Side-chain edits in an antibody Fv designed against a PqqD family protein

A helical threonine, ringed by heavy-chain side chains in the starting model, marks the site on the target, a PqqD family protein from unclassified Elusimicrobiota. Beside it lie an arginine, a glycine and a pair of histidines, and loops from both ends of the target sequence complete the surface. All structures and binding outcomes described here are computed predictions, not measurements.

Target sequence: MKIKRNNKLPWRVIDDTVYIVNPASSYLYSLNPLGRRIWDLISKPVTLEFIIDKLYSEYDVDKETLKDDIEEFFRIMGTHHLIAN

Starting design: VH: QVKLVQSGAEVKKPGASVKVSCKASGYTFTSYLMAWVRQAPGQGLEWIGEIYPGDGFTNYAQKFQGRATMTADTSTSTVYMELSSLRSEDTAVYYCARSDFLSWAMDVWGQGTTVTVSS VL: DIQMTQSPSSLSASVGDRVTITCQASQDIDDNLNWYQQKPGKAPKLLIYYADELESGVPSRFSGSGSGTDYTFTISSLQPEDIATYYCQQGLLLPLTFGGGTKVEIK

Modelled complex:
Amino acid sequence: MKIKRNNKLPWRVIDDTVYIVNPASSYLYSLNPLGRRIWDLISKPVTLEFIIDKLYSEYDVDKETLKDDIEEFFRIMGTHHLIAN
Amino acid sequence: QVKLVQSGAEVKKPGASVKVSCKASGYTFTSYLMAWVRQAPGQGLEWIGEIYPGDGFTNYAQKFQGRATMTADTSTSTVYMELSSLRSEDTAVYYCARSDFLSWAMDVWGQGTTVTVSS
Amino acid sequence: DIQMTQSPSSLSASVGDRVTITCQASQDIDDNLNWYQQKPGKAPKLLIYYADELESGVPSRFSGSGSGTDYTFTISSLQPEDIATYYCQQGLLLPLTFGGGTKVEIK
Repeated sequence: MKIKRNNKLPWRVIDDTVYIVNPASSYLYSLNPLGRRIWDLISKPVTLEFIIDKLYSEYDVDKETLKDDIEEFFRIMGTHHLIAN
Repeated sequence: QVKLVQSGAEVKKPGASVKVSCKASGYTFTSYLMAWVRQAPGQGLEWIGEIYPGDGFTNYAQKFQGRATMTADTSTSTVYMELSSLRSEDTAVYYCARSDFLSWAMDVWGQGTTVTVSS
Repeated sequence: DIQMTQSPSSLSASVGDRVTITCQASQDIDDNLNWYQQKPGKAPKLLIYYADELESGVPSRFSGSGSGTDYTFTISSLQPEDIATYYCQQGLLLPLTFGGGTKVEIK
């Protein structure tokens, strides 16, 4: 399954932080540096496996810790309807 | 086997509240969204909202904001939907349905709970 | 809200006929379109997700296609057990919304 940004949601980068608005909830979301990098990667449809492998090649961190962080990121993004496929 | 079992039929008067339960089994309860969808007699399907039992986060359709309250009890793998200030137009079958937070398709449904609101 | 316009509202066809149902979204939903079957007195059942992906255990005579705002559900050879009402649903924006349904009957 591929994952991409929900193209209907407004977002902006301010001082290197990604901010996303979901108009349905009026919540404002800010992405930490890992989240910002993931947001860049999902500008095109990609698989979760691709994201994990790509970020593992970029970060000096245990692979299971990175995988857990990426999965939690997508859990939050998905439950808040910030991504699409 | 994934299964959703709902509480029994309810008859209510206008202005009352109703609380419908949905007990989940056969999967990791805290790893999926649970949606609530209703169907008035002879009508189509209407999404009310959803809860993520893993952290309690909820989304409500604006039409139901302030009247619908969804909660989850992880110790019993049960979600609840409470609808307050009932009107005759709330007469419907209320379904719970499991959905994946990456696909938002509702792949498993409860049997439905008939709620009748009449004076 | 994304409005989902489904047509026809009902149809009658013979066993073995090809049946086509259409669903139009009020805005581009980027293939986030699901199809459900509901038999009388029963809960809906997911048949197709992401416009064209067949749910596990669903017969191959069911298929979906389309993109953007226009989607099509097809039963390649109608069977007696396919008597039901069919619904489309968009999964892109909250609130999630359904089409008005298409009642399929055998003549």

Numbering is sequential along each chain and follows no antibody convention. Binder residues carry the label VH or VL, and unlabelled residues belong to the target.

Round 1. There is reason to expect that VL L94V, in CDR-L3, makes binding to the target much weaker. The leucine rests against target H81, whereas the valine variant cannot be placed on the target with confidence. Valine is also hydrophobic, but it is shorter and may not reach the histidine ring. The starting design remains the running best.

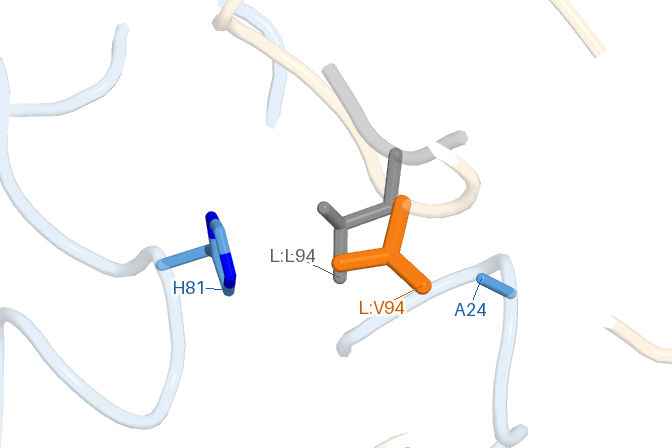
VL L94V near target A24 and H81, with the old side chain in gray, the new one in orange and target residues in blue. Throughout, dashed lines are the polar contacts of just the one model drawn; some don't hold up in repeat predictions, and the text doesn't count them.

Round 2. VL D30Y, in CDR-L1, seems to diminish predicted affinity sharply. The aspartate forms a salt bridge with target K4, and no reliable complex emerges with tyrosine. A bulky, neutral ring cannot balance the lysine's charge, which plausibly accounts for the loss. The edit is dropped.

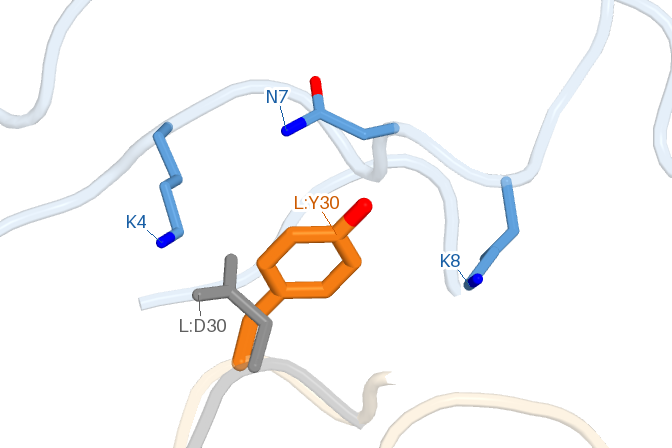
VL D30Y near target K4, N7 and K8, with the variant laid onto the earlier design's pose.

Round 3. The binder is changed by VH W104N, in CDR-H3. What follows for predicted binding is severe impairment. The tryptophan hydrogen-bonds to the backbone of target G78 and lies across G78, H81, I83 and A84. Glycine leaves the backbone accessible, which suits a broad, flat ring. Asparagine can also donate a hydrogen bond but probably lacks the reach and area for this patch. The variant has no dependable placement, and tryptophan stays.

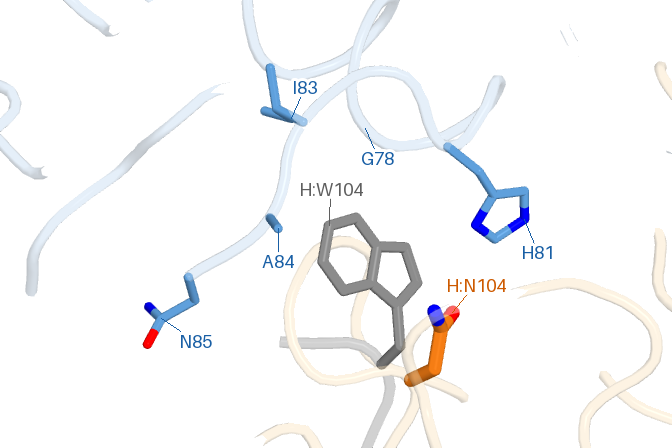
VH W104N with target G78, H81, I83, A84 and N85.

Round 4. With VH D55N, in CDR-H2, the binder is expected to bind far less tightly. The aspartate makes a salt bridge with target R75, while the variant's binding geometry is uncertain. Since asparagine has nearly the same size and shape, the negative charge is the likely requirement. The running best keeps its aspartate.

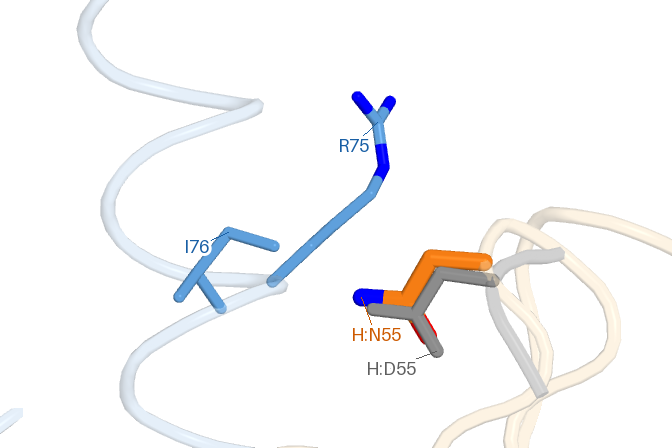
VH D55N beside target R75 and I76.

Round 5. With VH N59E, in CDR-H2, the modelled association of this binder with the target seems to deteriorate greatly. The asparagine hydrogen-bonds to the backbone of target T79, and no trustworthy contacts can be assigned after the edit. If the amide donates to a backbone carbonyl, the longer, negatively charged glutamate would be unable to take its place. The edit is not kept.

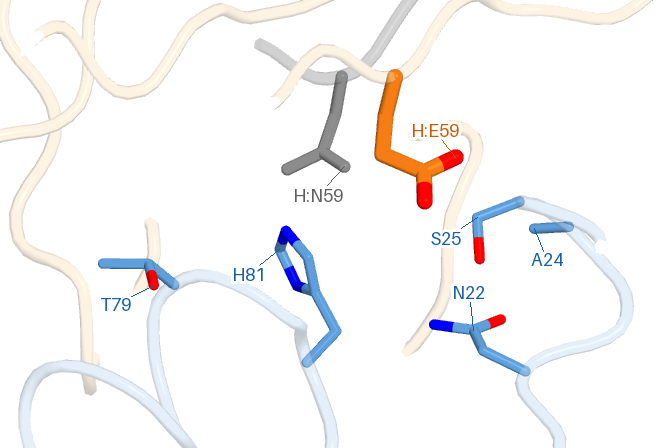
VH N59E with target N22, A24, S25, T79 and H81.

Round 6. There is reason to expect that VH Y52H, in CDR-H2, makes binding much weaker. The tyrosine lies against target R75 and T79, but the histidine variant finds no convincing position. Although histidine is aromatic, its smaller, more polar ring may cover this part of the helix less well. Tyrosine is retained.

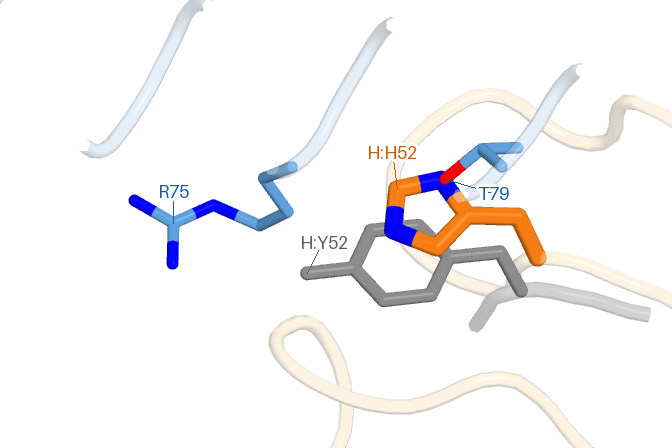
VH Y52H beside target R75 and T79.

Round 7. VH L33I, in CDR-H1, seems to diminish computed affinity by a wide margin. The leucine touches target T79, and the isoleucine complex is too uncertain to show what replaces that contact. The two side chains are isomers, so shape is the probable issue: branching next to the backbone may spoil the fit against the threonine. The running best is unchanged.

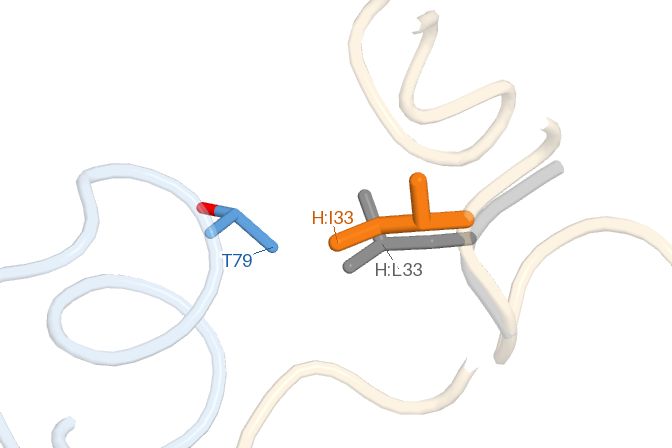
VH L33I beside target T79.

Round 8. The binder is changed by VH F57E, in CDR-H2. The predicted consequence is a major impairment of binding. The phenylalanine sits against the rings of target Y27 and H80, and the variant yields no credible arrangement. Glutamate presumably gives up this aromatic packing while adding a charge that is costly to bury. The edit is set aside.

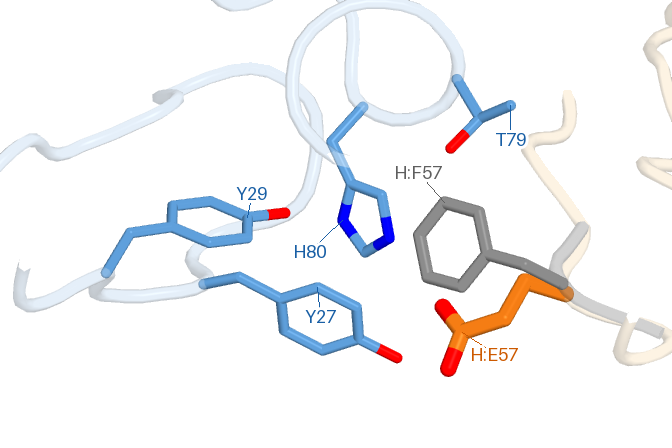
VH F57E near target Y27, Y29, T79 and H80, with the variant superimposed on the earlier design's pose.

Round 9. With VH L102I, in CDR-H3, the binder is expected to bind much less tightly. The leucine side chain meets target M1, and its backbone hydrogen-bonds to N85. The variant cannot be positioned reliably, so the cause is open, though isoleucine's branch at the beta carbon may crowd the loop. The edit is not carried forward.

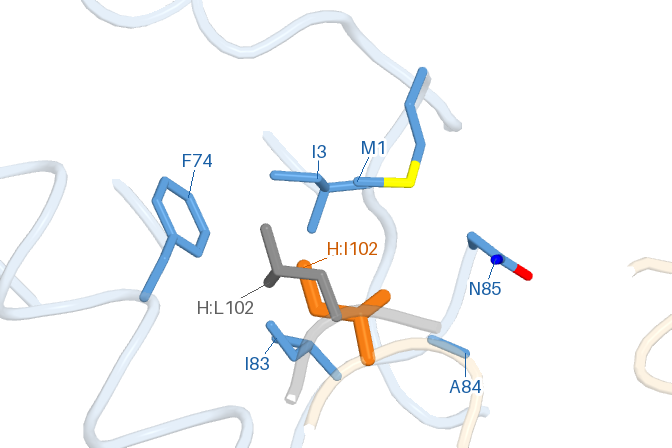
VH L102I with target M1, I3, F74, I83, A84 and N85.

Round 10. With VH F101N, in CDR-H3, the predicted association seems to deteriorate steeply. The phenylalanine covers target R75, G78 and T79 along the helix, and the variant's placement is unresolved. A small polar amide is probably a poor substitute for a ring that spans a helical turn. The starting design is still the running best.

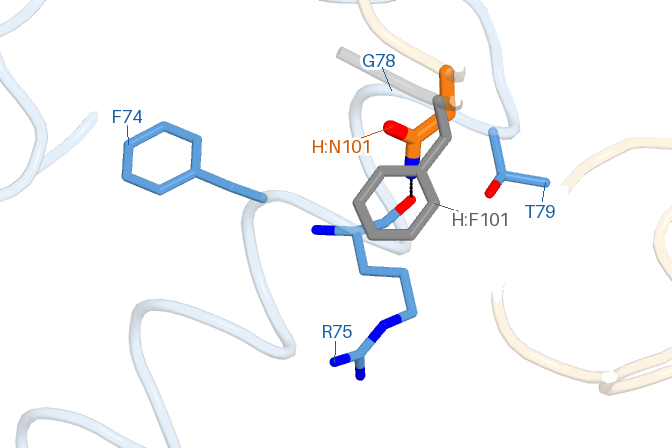
VH F101N with target F74, R75, G78 and T79.

Round 11. There is reason to expect that VH L102M, in CDR-H3, makes binding to the target stronger. Where leucine touches target M1, methionine settles against I3 and I83, and the backbone hydrogen bond to N85 persists. Its flexible, unbranched chain appears to reach a hydrophobic patch between the two ends of the target. Together with the isoleucine result, this suggests that shape and reach matter here beyond hydrophobicity alone. This variant becomes the running best.

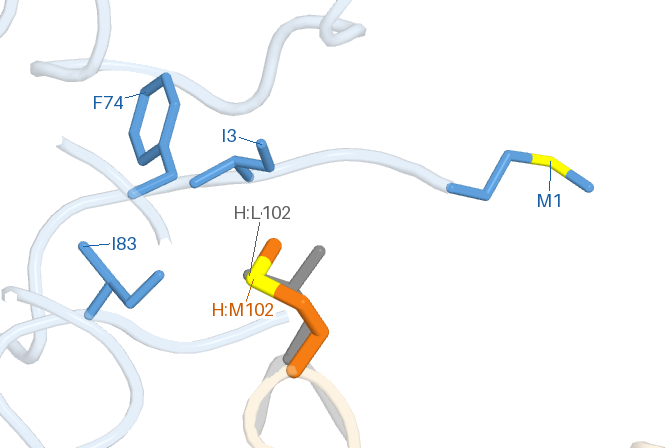
VH L102M with target M1, I3, F74 and I83.

Round 12. VH Y52D, in CDR-H2, seems to diminish predicted affinity severely. In place of the tyrosine's packing against target R75 and T79, aspartate forms a salt bridge with R75 and both touches and hydrogen-bonds to T79. Elsewhere, VH F57 gains contact with T79 as VH F101 loses it, and VH W104 gains a hydrogen bond to H81 but parts from A84. The new polar bonds apparently do not compensate for the ring. As with histidine, the inference is that this position needs tyrosine's broad surface. The edit is dropped.

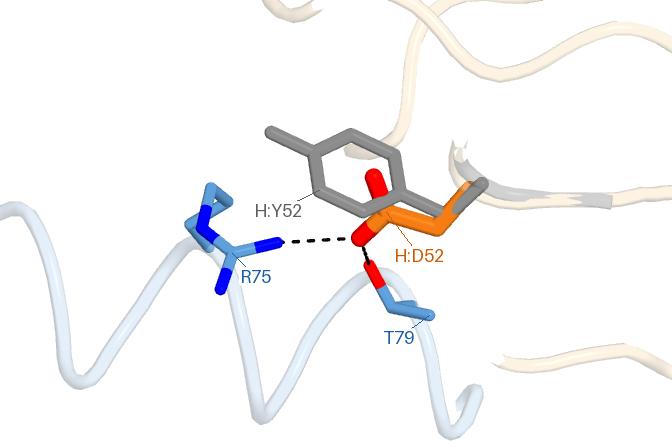
VH Y52D beside target R75 and T79.

Round 13. The binder is changed by VL Y50P, in CDR-L2. What follows for predicted binding is enhancement. In the running best the tyrosine rests against target N85, and proline does the same, so the direct contact does not explain the gain. The differences lie elsewhere: VH M102 reaches F74, the backbone of VL D30 hydrogen-bonds to K4, and VL N32 hydrogen-bonds to the backbone of N85. A compact, rigid residue may let the neighbouring loops approach more closely. The edit joins VH L102M in the running best.

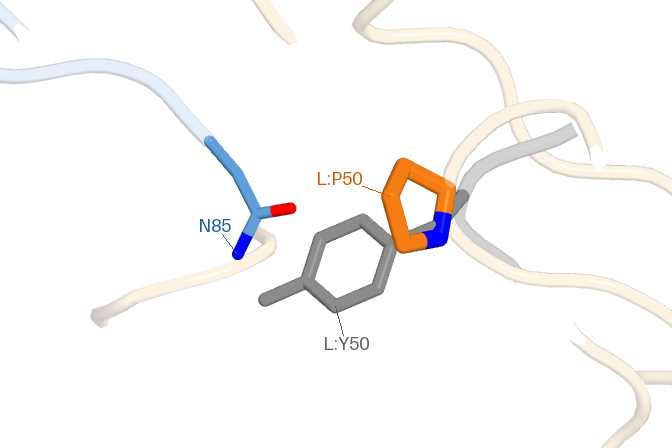
VL Y50P beside target N85.

Round 14. With VL L92G, in CDR-L3, the binder is expected to bind far less tightly. Glycine keeps the backbone hydrogen bond to target N6 but loses the leucine's packing against N6 and K8. VL N32 gains a contact with A84, while the salt bridge between VL D30 and K4 disappears. Removing the side chain and freeing the backbone probably loosens the light chain's hold on the target's N-terminal loop. Leucine stays.

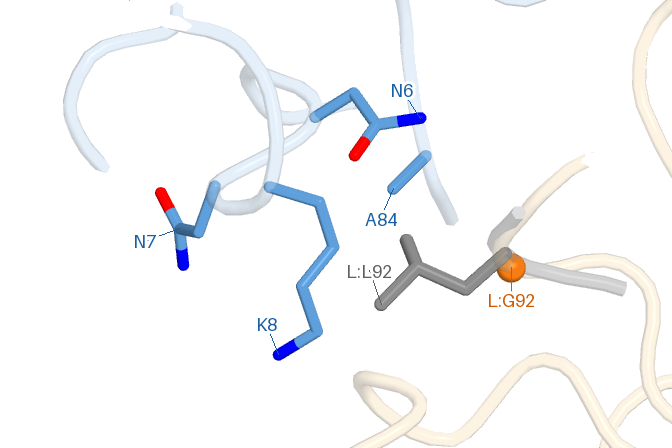
VL L92G with target N6, N7, K8 and A84.

Round 15. With VH S103P, in CDR-H3, the modelled association seems to deteriorate greatly. Serine and proline each only graze target N85, but their neighbours' contacts change. VH M102 loses its packing against F74 and its backbone hydrogen bond to N85, and it picks up contact with A84 as VH W104 loses it. Proline's restricted backbone likely distorts the loop between these two residues. The edit is not kept.

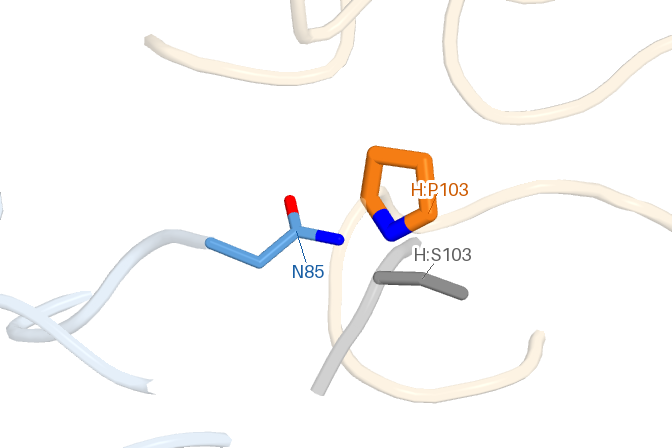
VH S103P beside target N85.

The best design overall carries VH L102M and VL Y50P. It is predicted to bind far better than the starting design, and its interface is modelled with confidence.

Final design: VH: QVKLVQSGAEVKKPGASVKVSCKASGYTFTSYLMAWVRQAPGQGLEWIGEIYPGDGFTNYAQKFQGRATMTADTSTSTVYMELSSLRSEDTAVYYCARSDFMSWAMDVWGQGTTVTVSS VL: DIQMTQSPSSLSASVGDRVTITCQASQDIDDNLNWYQQKPGKAPKLLIYPADELESGVPSRFSGSGSGTDYTFTISSLQPEDIATYYCQQGLLLPLTFGGGTKVEIK

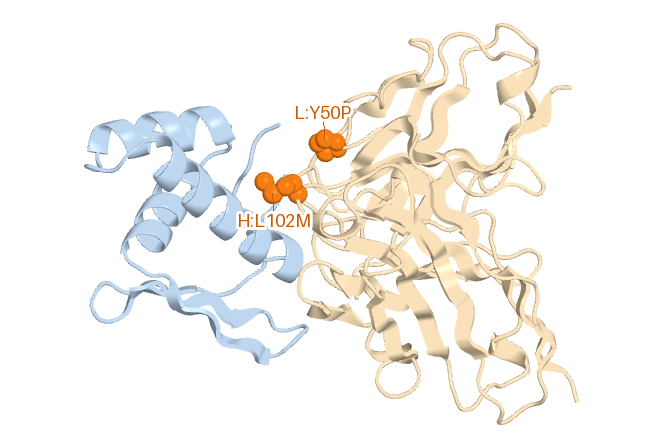
The whole final complex, with the target in pale blue, the binder in pale orange and side chains that differ from the start as orange spheres.

Against this target, the predictions favor large aromatic side chains over the helix and the loop that follows it: VH Y52 and VH F101 around R75 and T79, VH F57 against Y27 and H80, and VH W104 across G78, H81, I83 and A84. They favor negative charges at VH D55 and VL D30, opposite R75 and K4, and an amide at VH N59 for the T79 backbone. Leucine is preferred to the alternatives tried at VH L33, VL L92 and VL L94. VH E50 also hydrogen-bonds to H81, though no edit tests its importance.

Near the target's termini, the predictions favor a flexible hydrophobic chain at VH M102, reaching I3, F74 and I83, and a compact residue at VL P50 beside N85. They disfavor removing either salt bridge, trading the helix-facing rings for smaller polar groups, replacing contact leucines with beta-branched residues or glycine, and placing proline between VH M102 and VH W104. Even conservative edits can carry a large predicted cost on this surface.